# Designing a nanobody against a Thalassospira RES domain-containing protein

Target: MVAFFICDTRIIKARRNMGAQPSTIAYKKNALRADHGEPLVLFHGSKEKFSSFSHRPGGDQGFHFGSEAQARMRAGSSGWLYSVVLNVSRIKNAKDTGSWGKDTFRRARAAGYDCIRYLNRYEGVTTERINELSANGTLSKLDSLSDKDFLRVVPEADYSYAVFDPGLIHVLSVESLSPEASVASTMLP

Starting nanobody, numbered sequentially along its chain: QVQLVESGGGLVQAGASLRLSCAASGSIFDDFIAIMGWYRQAPGKQRELVAAIRLNNDATNYADSVKGRFTISRDRAKNMVYLQMNSLKPEDTAVYYCNFLIWRRGRNGQSWGQGTQVTVSS

This is the structural model for those sequences.
């Protein structure tokens, strides 16, 4: 029995784009983890590209990360999507107050926390959904709800994380959402 | 309190275009959740969403019946929101209302303009 087959391997040589953005970046042992023990991948959306997270004058002094859906909504159709893991060890759970005062982060940091976790009630809900909740008279009643009861009304809301020290942020990738970048990424071999 | 003034309505033939404008006065919070949009109400019908834009990230939402024909936009510096209405149809005939909604703990609220009539003749 002689099995003969023709294998033409000269055509298929895929270069992984991950060589320019290595997926093997070492994680610290303190990486925040998902339910199955893998590092929790979180997202940040921006209209502008930047090379590093840095504090801005007049801001809330926190770096905020959440679901891919939250980040994509914030970045829009031509912005930038950052994927990260957070190397945090002491997380404070807090209620989203609608705005984050400078003292909130300072007090949490002084108490030994390096991250705040909160249900993102505001930026994680689609414009269509907010308009529906407004039209049916429900929206004005949501502020007083516990997070549990809020999620019963708005099950699509999701948690976000604020870190105070940019050194705790490990960037995995930066992706352009611009249609021109998408066309460029599909170029022929 | 935010006050809204619409303009740009009128009578046009089917297939024409109109641009509605909404001038907002009062406090507008660029660094938090605020939504401006257009609703319409035809005779005998409920007021319905036409288009909305979230001011902190420019995310838009359109009714299915206007997708591809209508475009919401804004001028951040002038606190203006626009509705460009192309390829108008008789079923677009309605009173169009500008809306401002703020979704913020302790500050949830909604403001409406007086409305501007759009009439599309066949």
């Amino acid at each position: 029995m002689v099995a003969f087959f023709i294998c033409d391997t000269r055509i298929i040589k895929a270069r992984r784009n991950m060589g320019a953005q290595p997926s093997t970046i070492a994680y610290k042992k303190n990486a925040l983890r998902a339910d199955h023990g893998e590092p929790l991948v979180l997202f940040h959306g921006s209209k502008e590209k930047f090379s590093s997270f840095s504090h801005r004058p007049g801001g809330d002094q926190g770096f905020h990360f959440g679901s891919e859906a939250q980040a994509r909504m914030r970045a829009g159709s031509s912005g930038w999507l950052y994927s990260v893991v957070l190397n945090v060890s002491r997380i404070k759970n807090a209620k989203d107050t609608g705005s984050w005062g400078k003292d909130t982060f300072r007090r949490a940091r002084a108490a030994g926390y390096d991250c705040i976790r909160y249900l993102n009630r505001y930026e994680g809900v689609t414009t269509e959904r907010i308009n529906e909740l407004s039209a049916n008279g429900t929206l004005s009643k949501l502020d007083s709800l516990s997070d549990k009861d809020f999620l019963r009304v708005v099950p699509e809301a999701d948690y976000s994380y604020a870190v105070f020290d940019p050194g705790l942020i490990h960037v995995l990738s930066v992706e352009s959402l611009s249609p021109e970048a998408s066309v460029a990424s599909t170029m022929l071999p | 309190q935010v006050q809204l003034v619409e303009s740009g309505g009128g009578l046009v033939q089917a297939g024409a275009s109109l641009r509605l404008s909404c001038a907002a006065s009062g406090s507008i919070f660029d660094d938090f959740i605020a939504i401006m949009g257009w609703y319409r109400q035809a005779p005998g019908k409920q007021r319905e969403l036409v288009a909305a834009i979230r001011l902190n990230n420019d995310a838009t939402n359109y009714a299915d019946s206007v997708k591809g024909r209508f475009t919401i936009s804004r001028d951040r510096a002038k606190n203006m929101v626009y509705l460009q209405m192309n390829s108008l149809k008789p079923e677009d005939t309605a009173v169009y209302y500008c809306n401002f909604l703020i979704w913020r703990r302790g500050r949830n609220g909604q403001s409406w303009g007086q409305g501007t009539q759009v009439t599309v003749s066949s």

Every structure and outcome here is computed, and no binding was measured.

## Step 1

Problem: What does N108D do in CDR3?

Solution: It is predicted to be harmful. N108 hydrogen-bonds to the target's D143, whereas the variant has no reliable pose. The two aspartates may repel each other.

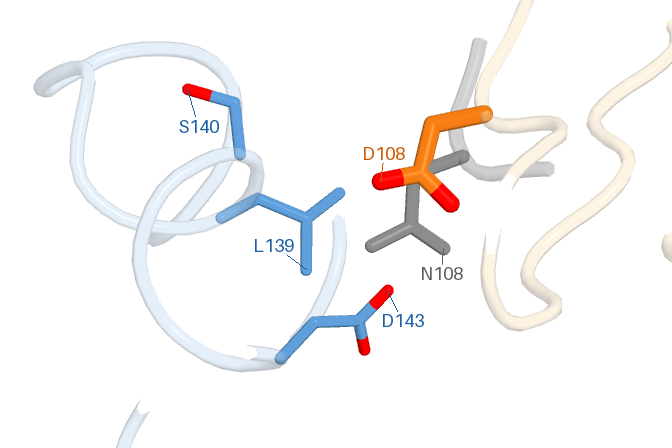
N108D near target L139, S140 and D143, with the old side chain gray, the new one orange and target residues blue. Each close-up shows one of several predicted models, with close polar atoms joined by dashes; the text follows the consensus of the predictions, so the two can differ.

## Step 2

Problem: How does R104F/R105D/G106Y fare in CDR3?

Solution: The calculation disfavors it. R104 only grazes the target, but R105 lies against target K95, T97 and D143, and both R105 and G106 hydrogen-bond to D143. The variant cannot be placed confidently, and no single mutation can be blamed.

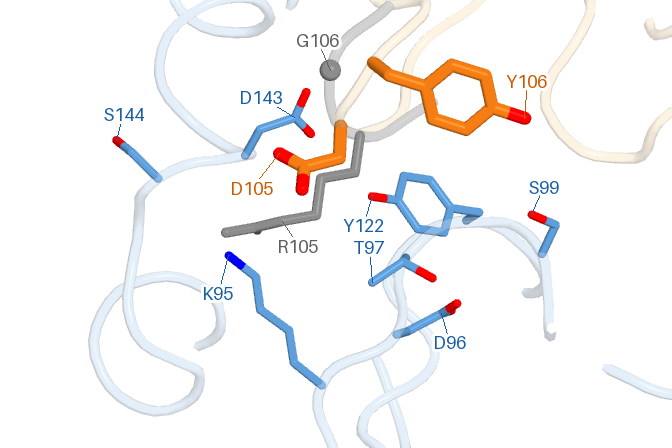
R105D and G106Y near target K95, T97 and D143.

## Step 3

Problem: What follows from A59G/N61S in CDR2 with L101F in CDR3?

Solution: The trio is predicted to be harmful. Position 59 loses its faint touch on target T127, while S61 still meets target E128. L101 rests on target I130, S134 and L139, but F101 keeps only L139, so the ring may fit poorly.

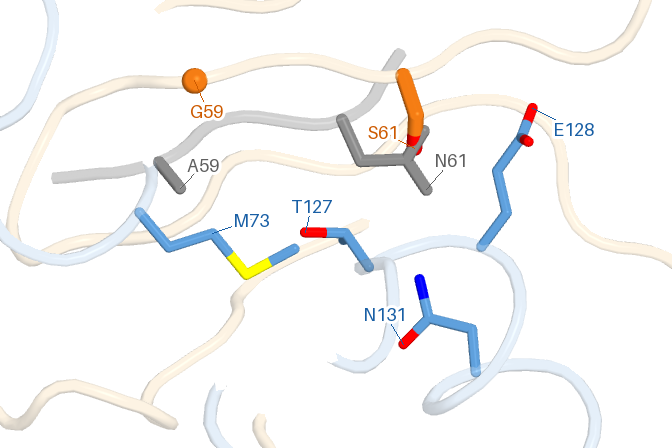
N61S and A59G near target T127, E128 and N131.

## Step 4

Problem: How does CDR2 respond to A52S/R54E?

Solution: This pair is disfavored. S52 and E54 gain hydrogen bonds to target N131 and T127, but R54's contacts with target M73 and the V125 backbone disappear. The pose shifts, separating binder N61 from target E128. New hydrogen bonds need not repay what they displace.

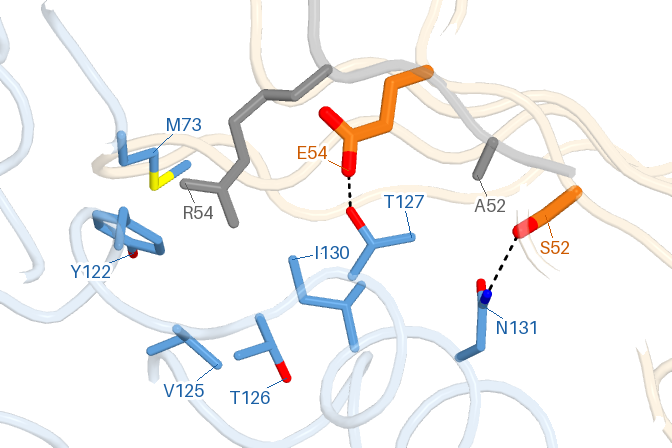
R54E and A52S near target M73, V125, T127 and N131.

## Step 5

Problem: Does R107K in CDR3 matter?

Solution: The swap is predicted to be harmless but brings no gain. Neither residue touches the target consistently, and the charge is unchanged. The starting design stays.

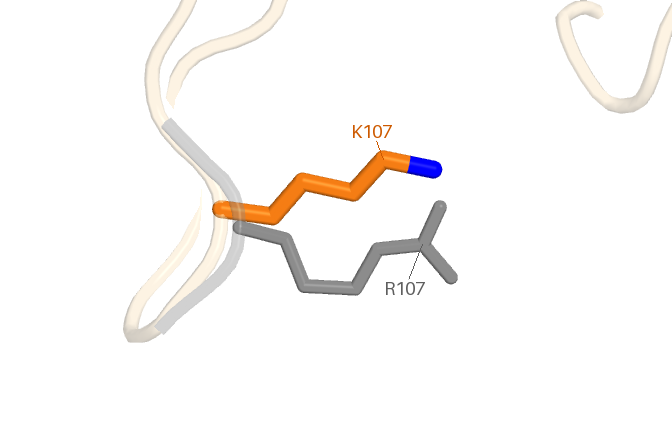
R107K, with no target residue near enough to draw.

## Step 6

Problem: What does A59G do alone?

Solution: The calculation favors it, making this the best design so far. Glycine, like alanine, only brushes target T127, but binder N61 gains a hydrogen bond to target N131 and binder N108 meets target S140. Removing the methyl group may let CDR2 settle differently. The loss in step 3 therefore probably involves the other mutations.

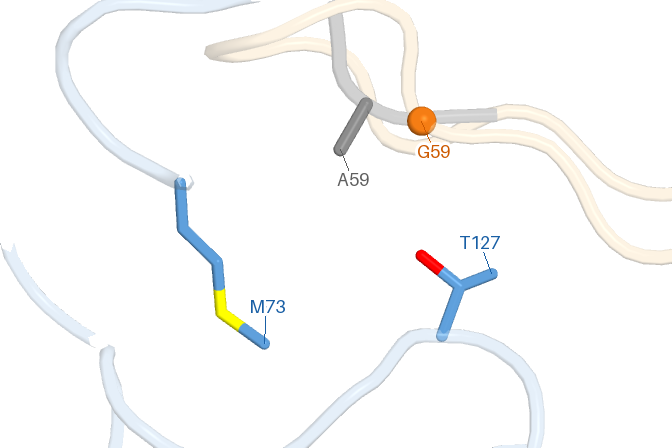
A59G near target M73 and T127.

## Step 7

Problem: With G59 in place, what comes of R54M/R107Q in CDR2 and CDR3?

Solution: The pair is predicted to be helpful and is kept. R54's hydrogen bonds to the target backbone at Y122 and V125 give way to M54 packing against target M73 and T127. Binder G59 gains a backbone hydrogen bond to T127, while position 107 loses one to target D143. Methionine's flexible, nonpolar chain plausibly suits this patch, though neither mutation is tested alone.

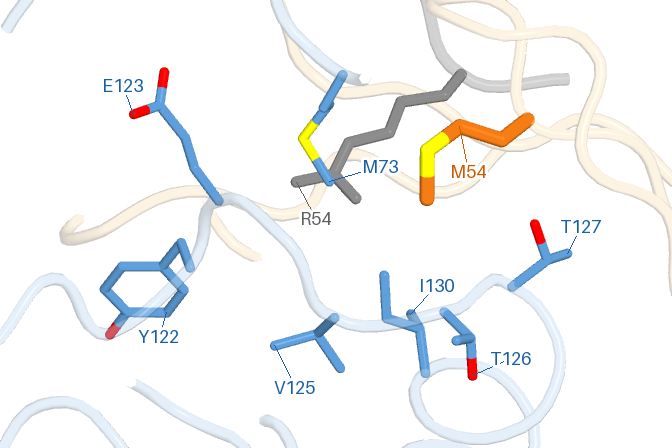
R54M near target M73, Y122, V125 and T127.

## Step 8

Problem: What is the effect of Q110E in CDR3?

Solution: It is disfavored by the calculation. Q110 hydrogen-bonds to target S134, which E110 hardly reaches, and binder L101 and W103 lose packing on target I130 and V125, respectively. Glutamate lacks the amide donor, which may matter here.

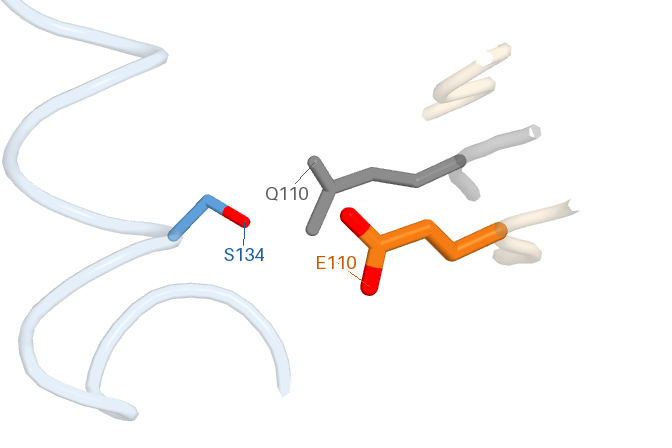
Q110E near target S134.

## Step 9

Problem: What happens with N61L/N108W/Q110E, spanning CDR2 and CDR3?

Solution: The combination is favored and becomes the best design so far. L61 gives up a hydrogen bond to target N131 but packs against target T127, E128 and N131. N108 by now only skims the target, whereas W108 covers target Y122, I130 and L139, hydrogen-bonding to Y122 and, through its backbone, to D143. E110 leaves target S134.

The pose shifts, and framework Y39 now hydrogen-bonds to target N131. Since Q110E alone is disfavored, the gain probably comes from one or both of the new hydrophobic side chains.

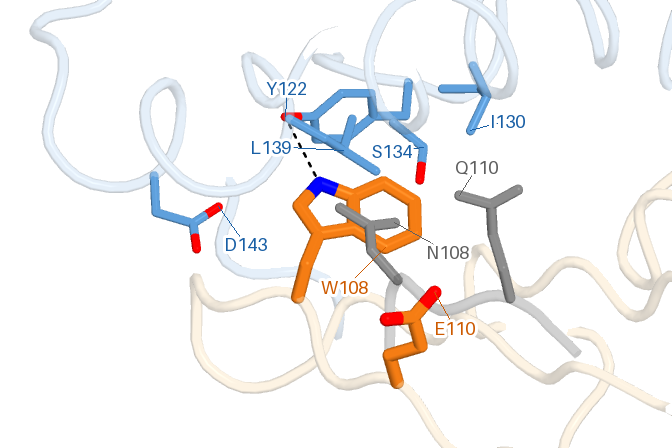
N108W and Q110E near target Y122, I130, S134, L139 and D143.

## Step 10

Problem: What does Q107S change in CDR3?

Solution: The calculation is indifferent, and Q107 stays. Both side chains make only glancing contact with target D143, so shortening this one seems to cost little.

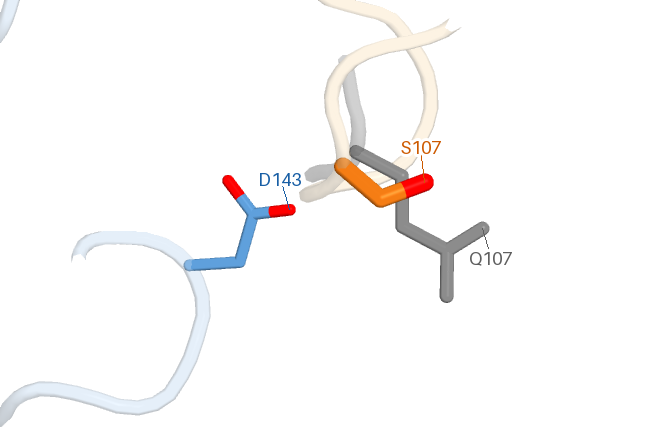
Q107S near target D143.

## Step 11

Problem: How does I35R/M54A/L61K fare in CDR1 and CDR2?

Solution: It is predicted to be very harmful. I35 sits on target I130, M54 on T127, and L61 on T127, E128 and N131, all in one helix. The variant yields no dependable pose, perhaps because three nonpolar contacts become two charges and a stub.

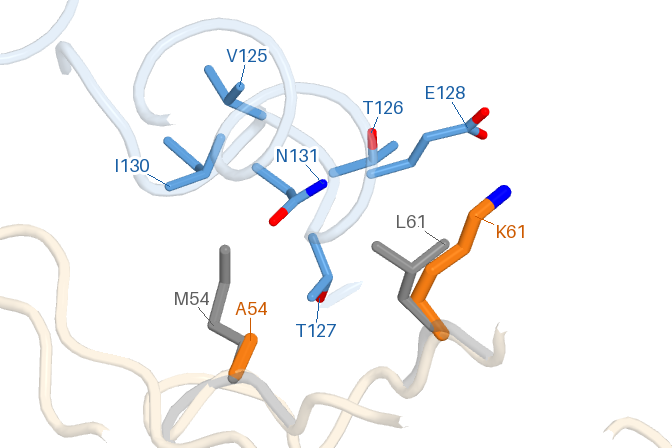
L61K and M54A, overlaid on the earlier pose, near target T127, E128, I130 and N131.

## Step 12

Problem: What about D31R/M54E in CDR1 and CDR2?

Solution: The calculation strongly disfavors it. Position 31 meets the target only lightly with either side chain, while E54 loses methionine's packing on target T127. That loss may contribute, but these small contact changes do not explain so large a drop.

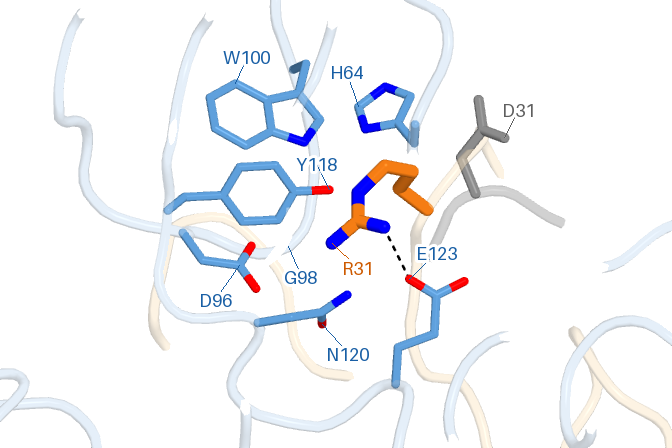
D31R near target D96, G98 and W100.

## Step 13

Problem: What does W103T do in CDR3?

Solution: It is predicted to be severely harmful. W103 spans target D96, T97, G98, R121 and Y122 and hydrogen-bonds to D143. With threonine, no convincing pose emerges, presumably because so small a residue cannot replace the indole ring.

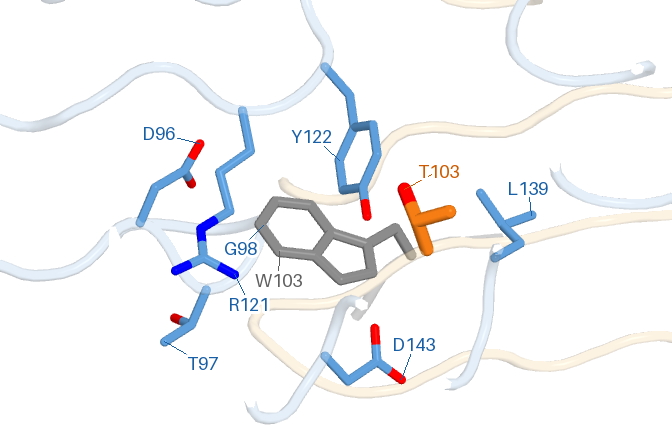
W103T, overlaid on the earlier pose, near target D96, T97, G98, R121, Y122 and D143.

## Step 14

Problem: How does Q107L compare in CDR3?

Solution: It is predicted to be harmless, without improving anything, so Q107 remains. Leucine rests against target D143, which glutamine only grazes, but a nonpolar contact with an aspartate probably offers little.

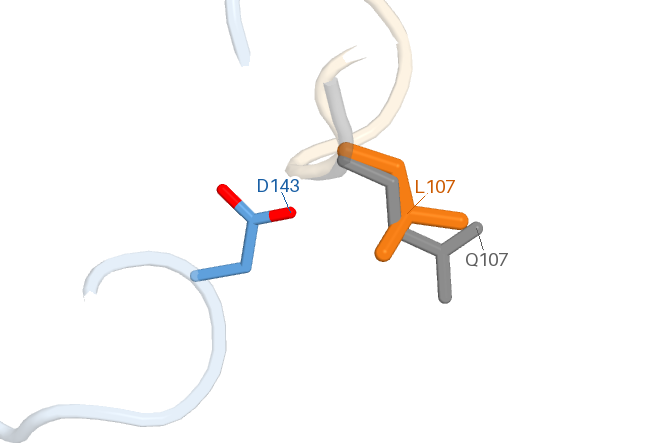
Q107L near target D143.

## Step 15

Problem: What results from G59L/L101V in CDR2 and CDR3?

Solution: The pair is heavily disfavored, and its pose is uncertain. G59 makes a backbone hydrogen bond to target T127, while L101 by now scarcely touches target S134 and L139. Leucine may crowd position 59, consistent with step 6, though L101V could also contribute.

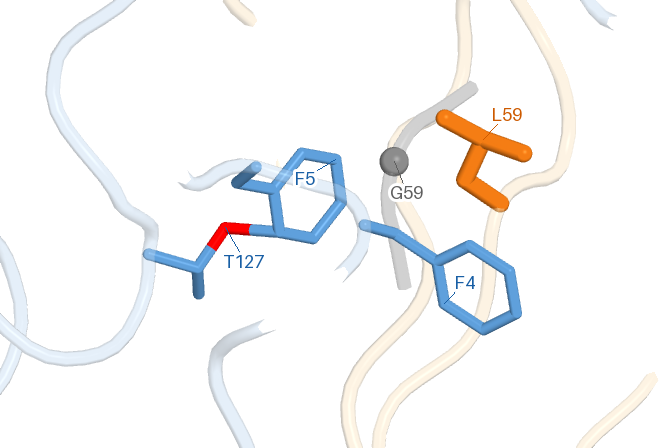
G59L near target F4, F5 and T127.

## The final design

The best design overall comes from step 9 and carries R54M/A59G/N61L/R107Q/N108W/Q110E. The calculation strongly favors it over the start and places its interface confidently.

Final nanobody: QVQLVESGGGLVQAGASLRLSCAASGSIFDDFIAIMGWYRQAPGKQRELVAAIMLNNDGTLYADSVKGRFTISRDRAKNMVYLQMNSLKPEDTAVYYCNFLIWRRGQWGESWGQGTQVTVSS

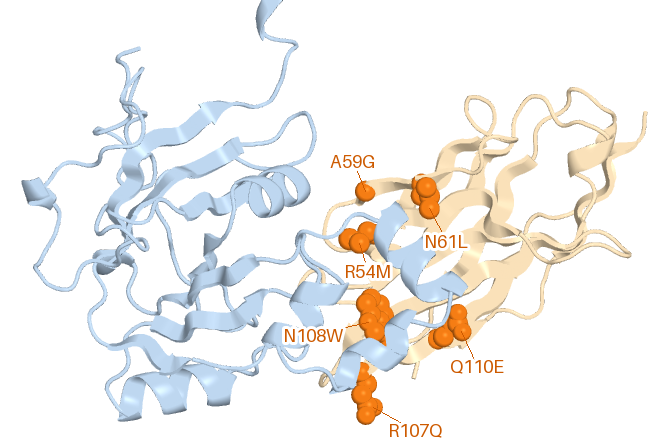
The final complex, with the target pale blue, the binder pale orange and side chains that differ from the start as orange spheres.

## What this target wants

The predictions favor two large aromatic residues in CDR3: W103 across target D96–G98, R121 and Y122, and W108 over target Y122, I130 and L139. Between them, the backbone of binder R105 and G106 hydrogen-bonds to the backbone of target T97.

Along the target's T127–N131 helix, favored designs carry nonpolar I35, M54 and L61, with glycine at 59 and a hydrogen bond from Y39. Binder D58 adds a salt bridge to target K47. Position 107 tolerates every replacement tried.

The predictions argue against shrinking W103 to threonine or placing aspartate at 108, near target D143. They also discourage charged replacements at 35, 54 and 61 and bulk at 59, although those mutations are seen only in combinations.